A glutamate on a strand of B9 domain-containing protein 1 from Apocrita offered both its backbone and its acidic side chain to a nanobody's CDR2 loop. Binding effects were estimated from computed structures, and neither has been tested experimentally.

Target: MSSGEFYVCVTGSIEYGLFYEIDNAYCKYRYHFGDDWSIVAGIEEGITQMCKCSNDARRLAVWNFPVDVTFKSMNPYGWPQIVLSIYGLDVFGHDIVKGYGVCRLPLTSGRHEKEISVYVPESSSKLQQFAAWLTGRRPELIEPSILASGSGRELTRMRAQGSITMTFNIVLKDFYKLGYDNGERDKYTMTH

Starting nanobody: QVQLQESGGGLVQAGGSLRLSCAASGSTFRFNIMGWYRQAPGKQRELVAVIANTIALYADSVKGRFTISRDNAKNTVYLQMDSLRPEDTAVYYCNAALLDGGLREYWGQGTQVTVSS

Folding the sequences together gives this model.
Amino acid sequence: MSSGEFYVCVTGSIEYGLFYEIDNAYCKYRYHFGDDWSIVAGIEEGITQMCKCSNDARRLAVWNFPVDVTFKSMNPYGWPQIVLSIYGLDVFGHDIVKGYGVCRLPLTSGRHEKEISVYVPESSSKLQQFAAWLTGRRPELIEPSILASGSGRELTRMRAQGSITMTFNIVLKDFYKLGYDNGERDKYTMTH
Amino acid sequence: QVQLQESGGGLVQAGGSLRLSCAASGSTFRFNIMGWYRQAPGKQRELVAVIANTIALYADSVKGRFTISRDNAKNTVYLQMDSLRPEDTAVYYCNAALLDGGLREYWGQGTQVTVSS
Repeated sequence: MSSGEFYVCVTGSIEYGLFYEIDNAYCKYRYHFGDDWSIVAGIEEGITQMCKCSNDARRLAVWNFPVDVTFKSMNPYGWPQIVLSIYGLDVFGHDIVKGYGVCRLPLTSGRHEKEISVYVPESSSKLQQFAAWLTGRRPELIEPSILASGSGRELTRMRAQGSITMTFNIVLKDFYKLGYDNGERDKYTMTH
Repeated sequence: QVQLQESGGGLVQAGGSLRLSCAASGSTFRFNIMGWYRQAPGKQRELVAVIANTIALYADSVKGRFTISRDNAKNTVYLQMDSLRPEDTAVYYCNAALLDGGLREYWGQGTQVTVSS
């Protein structure tokens, strides 16, 4: 059996956010991925511009902010996720956190549109755990499924605080050559 | 030309239920956001609920009582209103937004909801 590297090429956009009432919102992002993964090109983290809604509804933050990154790995375990932090301004002009979101990058080549739930952690200890996870590179130092675990699921059970819509364009290189199966072949595929 | 038409308003006793519908015509676009606003006499228009594709937001005053949903095939948004209170009395307006290089918003004409005690 041969072993080797495959690549996940990602381009996309943080299109817009939907929140109850918003002015001057911006989004920070970074990727979280397993230890066998590395970035070989593009940008691992970034910050969008502030968005100013111009009508009285003020529920939309439109960014159309491009993202571009290429990963490589020898192991599909630990597939990259994008982690989003959303900030806005209060009436006094101070930055406040509107919420957090996480989305696993799509597993198949092609264009994808993802609607990502935004939520706020309920307790300061969970907030501290999540903040440490965002700043760390090793998933095992922070419970990497805090948002998806029973403890993290309590946060999502409270209510979505909004959403972020992203688009992704995924290109998998050498993935099928290595014999991996991401479900894309279940219906009808050609062997490479 | 896009037109939004509300229906389902009327008079109902407190504690009752109504379902509002808003159908969009003159467009084959899937709107990015659809929603409902309301305006009571002497008050400013306020957000009731909005929905992107599946994820919704609600005003605090209606959480747990109102449910927004949409049917993209029919280009229609719904508002199920349960446990109605006299303070829910207002004209309810449908709203839709399209993000197509810029923000375009459309509004319906409104439908009256009156909740008697």

Numbering is sequential along each chain, rather than by an antibody scheme. Besides this glutamate, E115, the target presented a largely nonpolar surface comprising Y16, L18, F19, Y20, L60 and V62. Each candidate was made from the baseline, the best design up to that point.

## Candidate 1

The N53I + I55V variant was predicted to engage the target more strongly than the starting design. Both CDR2 positions kept their backbone hydrogen bonds to target E115. I53 added packing against target E113 and E115, plausibly along their aliphatic stems, while the smaller V55 exchanged target S117 for G162. This became the baseline.

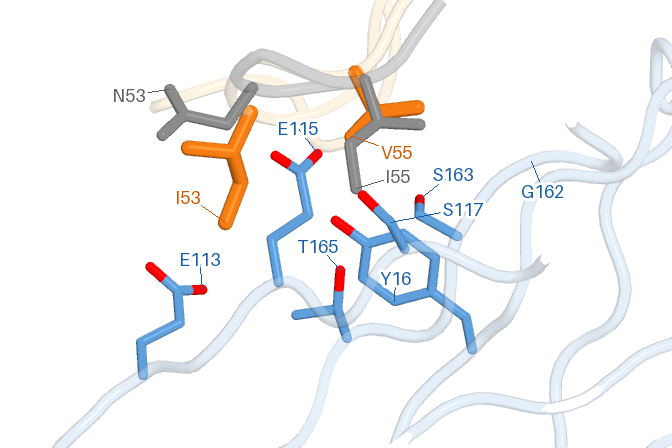
N53I + I55V near target E113, E115 and G162, with old side chains gray, new ones orange and target residues blue. Each close-up shows one of several predicted models, with close polar atoms joined by dashes; some don't hold up in repeat predictions, and the text doesn't count them.

## Candidate 2

The predicted verdict on I33P + I53E + L103S was much worse. No reliable pose emerged. All three positions had touched the target with nonpolar side chains, and E53 may have been repelled by target E113 and E115.

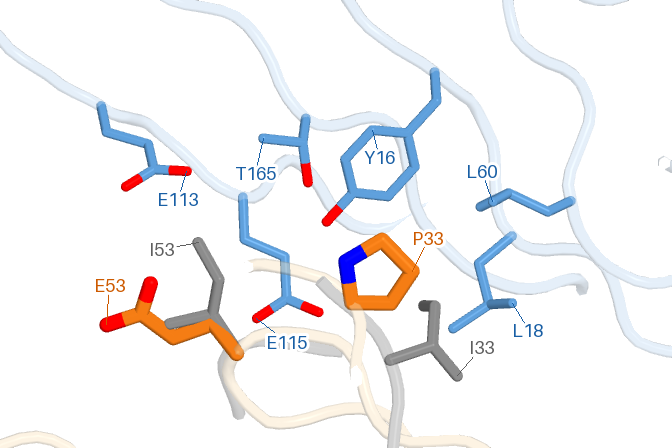
I33P + I53E near target Y16, L60, E113 and E115.

## Candidate 3

For I33P + L57I, binding was expected to match the baseline's. In CDR1, P33 kept target L60 and exchanged L18 for Y16; in CDR2, I57 exchanged target F19 for R59. Gains at binder F31 may have offset losses at N32 and I53. The baseline was retained.

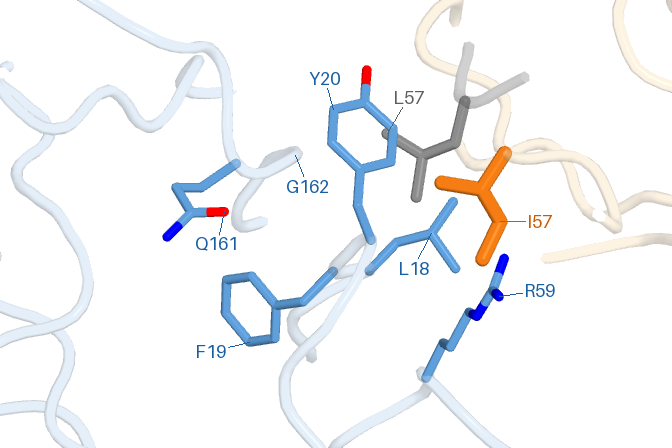
L57I near target L18, F19, Y20 and R59.

## Candidate 4

The F31P + A97I variant bound more strongly than the baseline in the prediction. In CDR3, I97 reached target L60, which alanine had not, presumably burying more nonpolar surface. Position 31 made no persistent contact in either form, although proline might have stiffened CDR1. Both substitutions were carried forward.

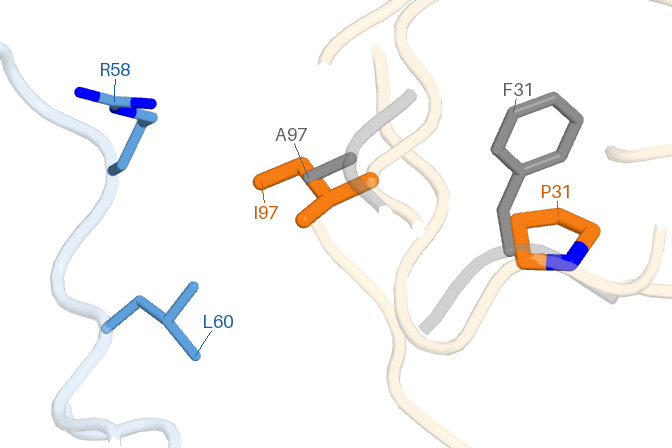
F31P + A97I with target R58 and L60.

## Candidate 5

V55Y + L57A was, by prediction, much worse. The complex could not be modeled with confidence. Tyrosine may have crowded the space V55 occupied beside target G162 and S163, while alanine probably could not replace leucine's packing against target L18, F19 and Y20.

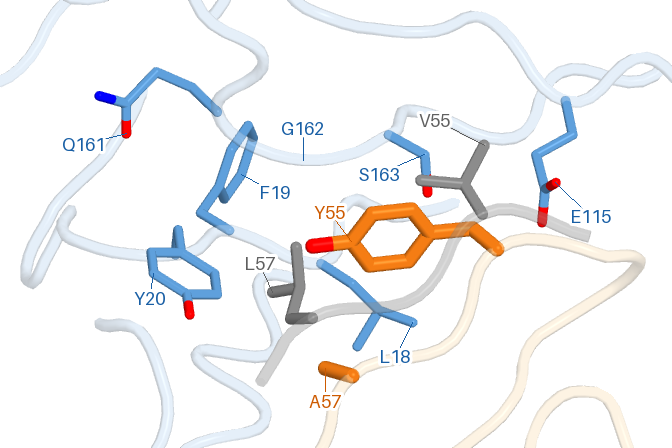
V55Y + L57A near target L18, F19, Y20, G162 and S163.

## Candidate 6

Expected binding for I53Y + V55P fell far below the baseline's, and no dependable pose was found. Both original residues had formed backbone hydrogen bonds with target E115. Proline lacks an amide hydrogen and could have disrupted this pairing, though tyrosine's bulk may also have mattered.

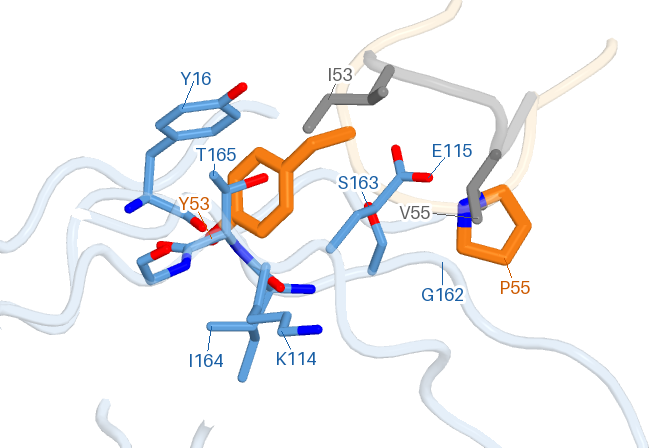
I53Y + V55P, laid onto the earlier design's pose, near target E115, S163 and T165.

## Candidate 7

The R30S + I33L + L57F variant was predicted to engage the target far less strongly, and its placement was uncertain. R30 had held no lasting contact in the baseline. Suspicion therefore fell on the reshaping of I33, against target Y16 and L60, and L57, against target L18, F19 and Y20.

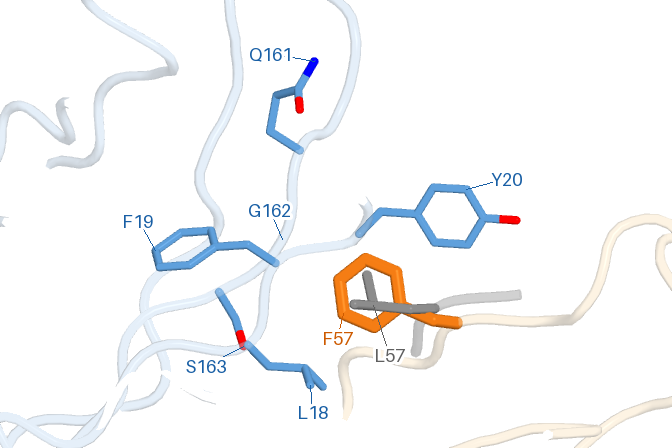
L57F near target L18, F19 and Y20.

## Candidate 8

In a word, L99I + D100N + L103V was predicted to be better. In CDR3, I99 added target L60 to its contacts with Y16 and V62. V103 settled against target V62, whereas leucine had only grazed R58 and L60. Position 100 remained without stable contacts. Closer nonpolar packing apparently outweighed a lost salt bridge between binder E105 and target R58, and this became the baseline.

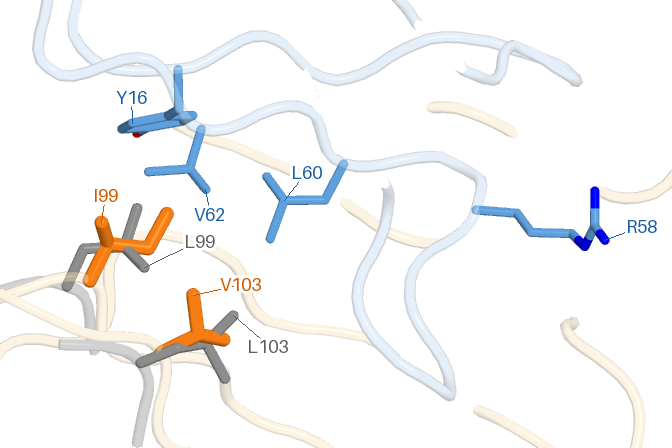
L99I + L103V near target Y16, L60 and V62.

## Candidate 9

For N32D + V103R, binding was expected to be weaker than the baseline's. D32 gained a backbone hydrogen bond to target Y16 but brought negative charge close to target E113. R103 only brushed target A57, L60 and V62, giving up valine's packing. Either change could explain the decline.

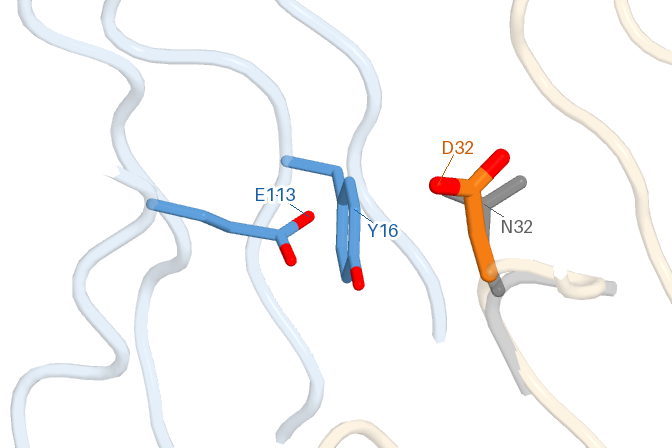
N32D near target Y16 and E113.

## Candidate 10

The L57F + V103L variant engaged the target far more weakly in the prediction. F57 kept leucine's partners, but L103 merely skimmed target L60 and V62. Binder L47, V50 and V55 lost packing contacts, suggesting that the larger side chains had shifted the interface. New polar contacts at binder R30, N32 and Y37 evidently did not compensate.

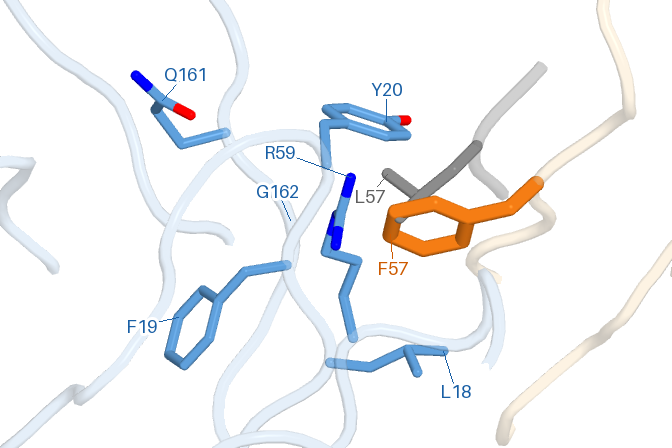
L57F near target L18, F19, Y20 and R59.

## Candidate 11

The computed verdict on I53R + T54V + G102S was much worse. Despite its complementary charge, R53 formed no salt bridge and lost isoleucine's packing against target E113 and E115. V54, lacking a hydroxyl, kept only its backbone hydrogen bond to E115. Position 102 still made no lasting contact, and binder D60 approached the similarly charged target E21.

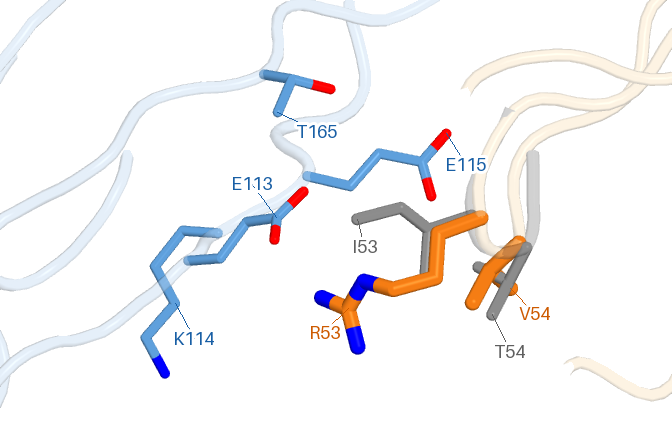
I53R + T54V near target E113 and E115.

## Candidate 12

Binding of I33F + A56G + Y58P was expected to be far weaker, with no trustworthy pose. Phenylalanine may have overfilled the space beside target Y16 and L60. A56 had only grazed target Y20, but proline could have disturbed the backbone hydrogen bond between binder Y58 and that residue.

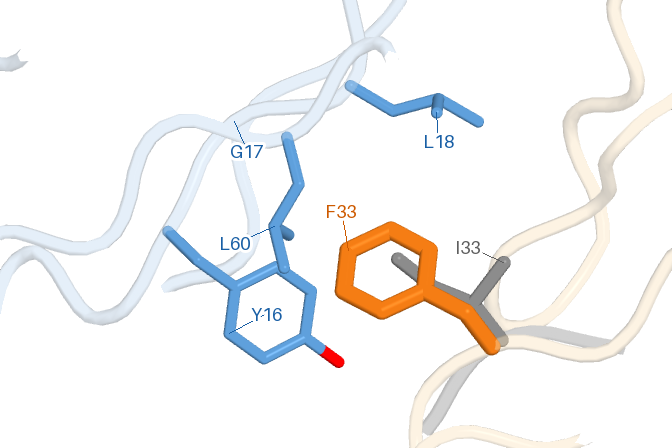
I33F near target Y16, L18 and L60.

## Candidate 13

The L57I + I99F variant was predicted to bind far less strongly than the baseline. Both positions kept their partners, and the contacts did not explain the decline: binder L47 lost target R59, while binder I97 and E105 gained target R58. Because I57 had been tolerated in candidate 3, F99 was the likelier cause, although the backgrounds differed.

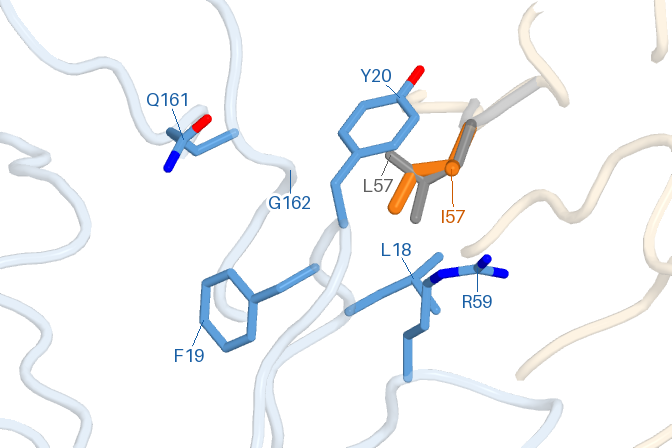
L57I near target L18, F19, Y20 and R59.

## Candidate 14

I33T + Y58H + I99V came out much worse in the prediction. H58 preserved the backbone hydrogen bond to target Y20. However, T33 lost target Y16 and scarcely reached L60, while V99 kept only target V62. The shorter side chains probably left this nonpolar patch poorly covered.

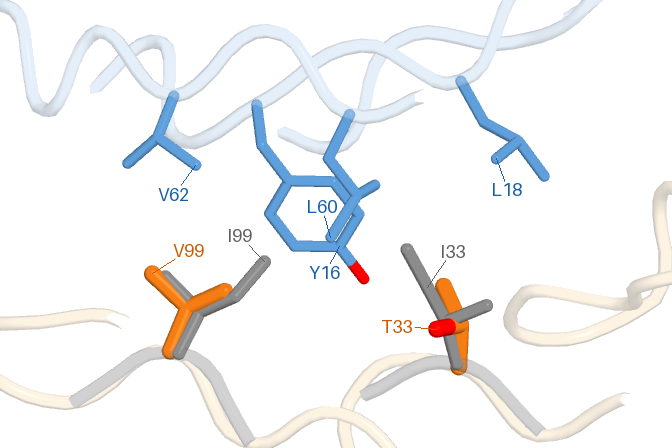
I33T + I99V near target Y16, L60 and V62.

## Candidate 15

For I33V + T54L + V103I, expected binding was weaker than the baseline's. V33 made only marginal contact with target Y16, L18 and L60, and L54 lost threonine's side-chain hydrogen bond to target E115. I103 still packed against target V62. A salt bridge gained between binder R30 and target E113 appeared insufficient to offset the losses.

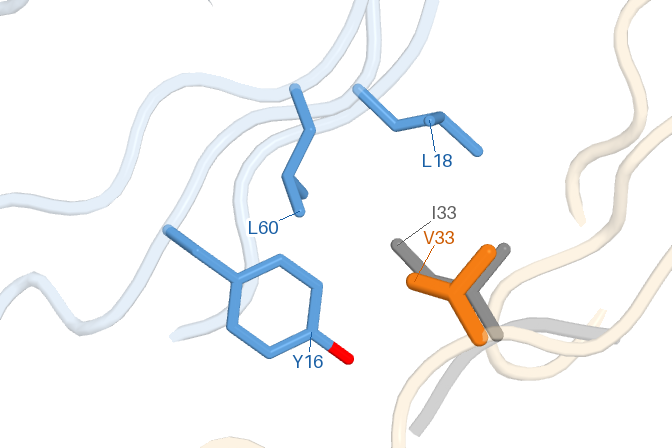
I33V near target Y16, L18 and L60.

## Resulting design and target preferences

Candidate 8 was the best overall, carrying F31P + N53I + I55V + A97I + L99I + D100N + L103V. It was predicted to bind far better than the starting design, with moderate confidence in the interface.

Final nanobody: QVQLQESGGGLVQAGGSLRLSCAASGSTFRPNIMGWYRQAPGKQRELVAVIAITVALYADSVKGRFTISRDNAKNTVYLQMDSLRPEDTAVYYCNAILINGGVREYWGQGTQVTVSS

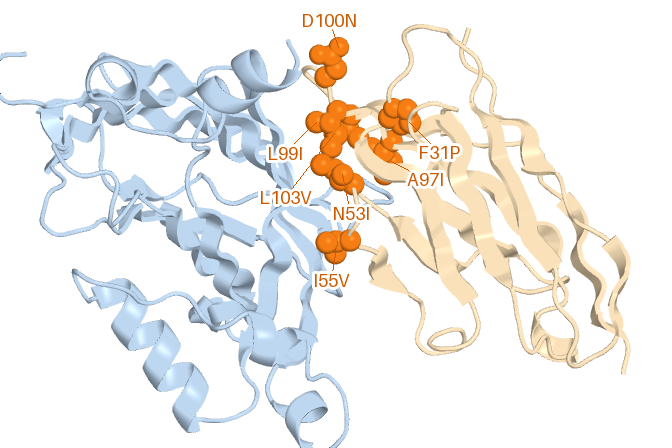
The final complex, with the target pale blue, the binder pale orange and side chains differing from the start as orange spheres.

Since substitutions were always combined, individual preferences remained inferences. The predictions favored backbone hydrogen bonds from binder positions 53–55 to target E115, with threonine's hydroxyl at 54 flanked by isoleucine and valine. They also favored leucine at 57 against target L18, F19 and Y20, and a backbone hydrogen bond from 58 to Y20. Target Y16, L60 and V62 were best covered by branched aliphatic side chains: isoleucine at binder positions 33, 97 and 99, and valine at 103.

The predictions disfavored combinations that placed aromatic rings at binder positions 33, 53, 55, 57 or 99, proline at 55 or 58, valine or threonine at 33, valine at 99, or acidic residues near target E113 and E115. Arginine at 53 or 103 appeared to be no substitute for close nonpolar packing.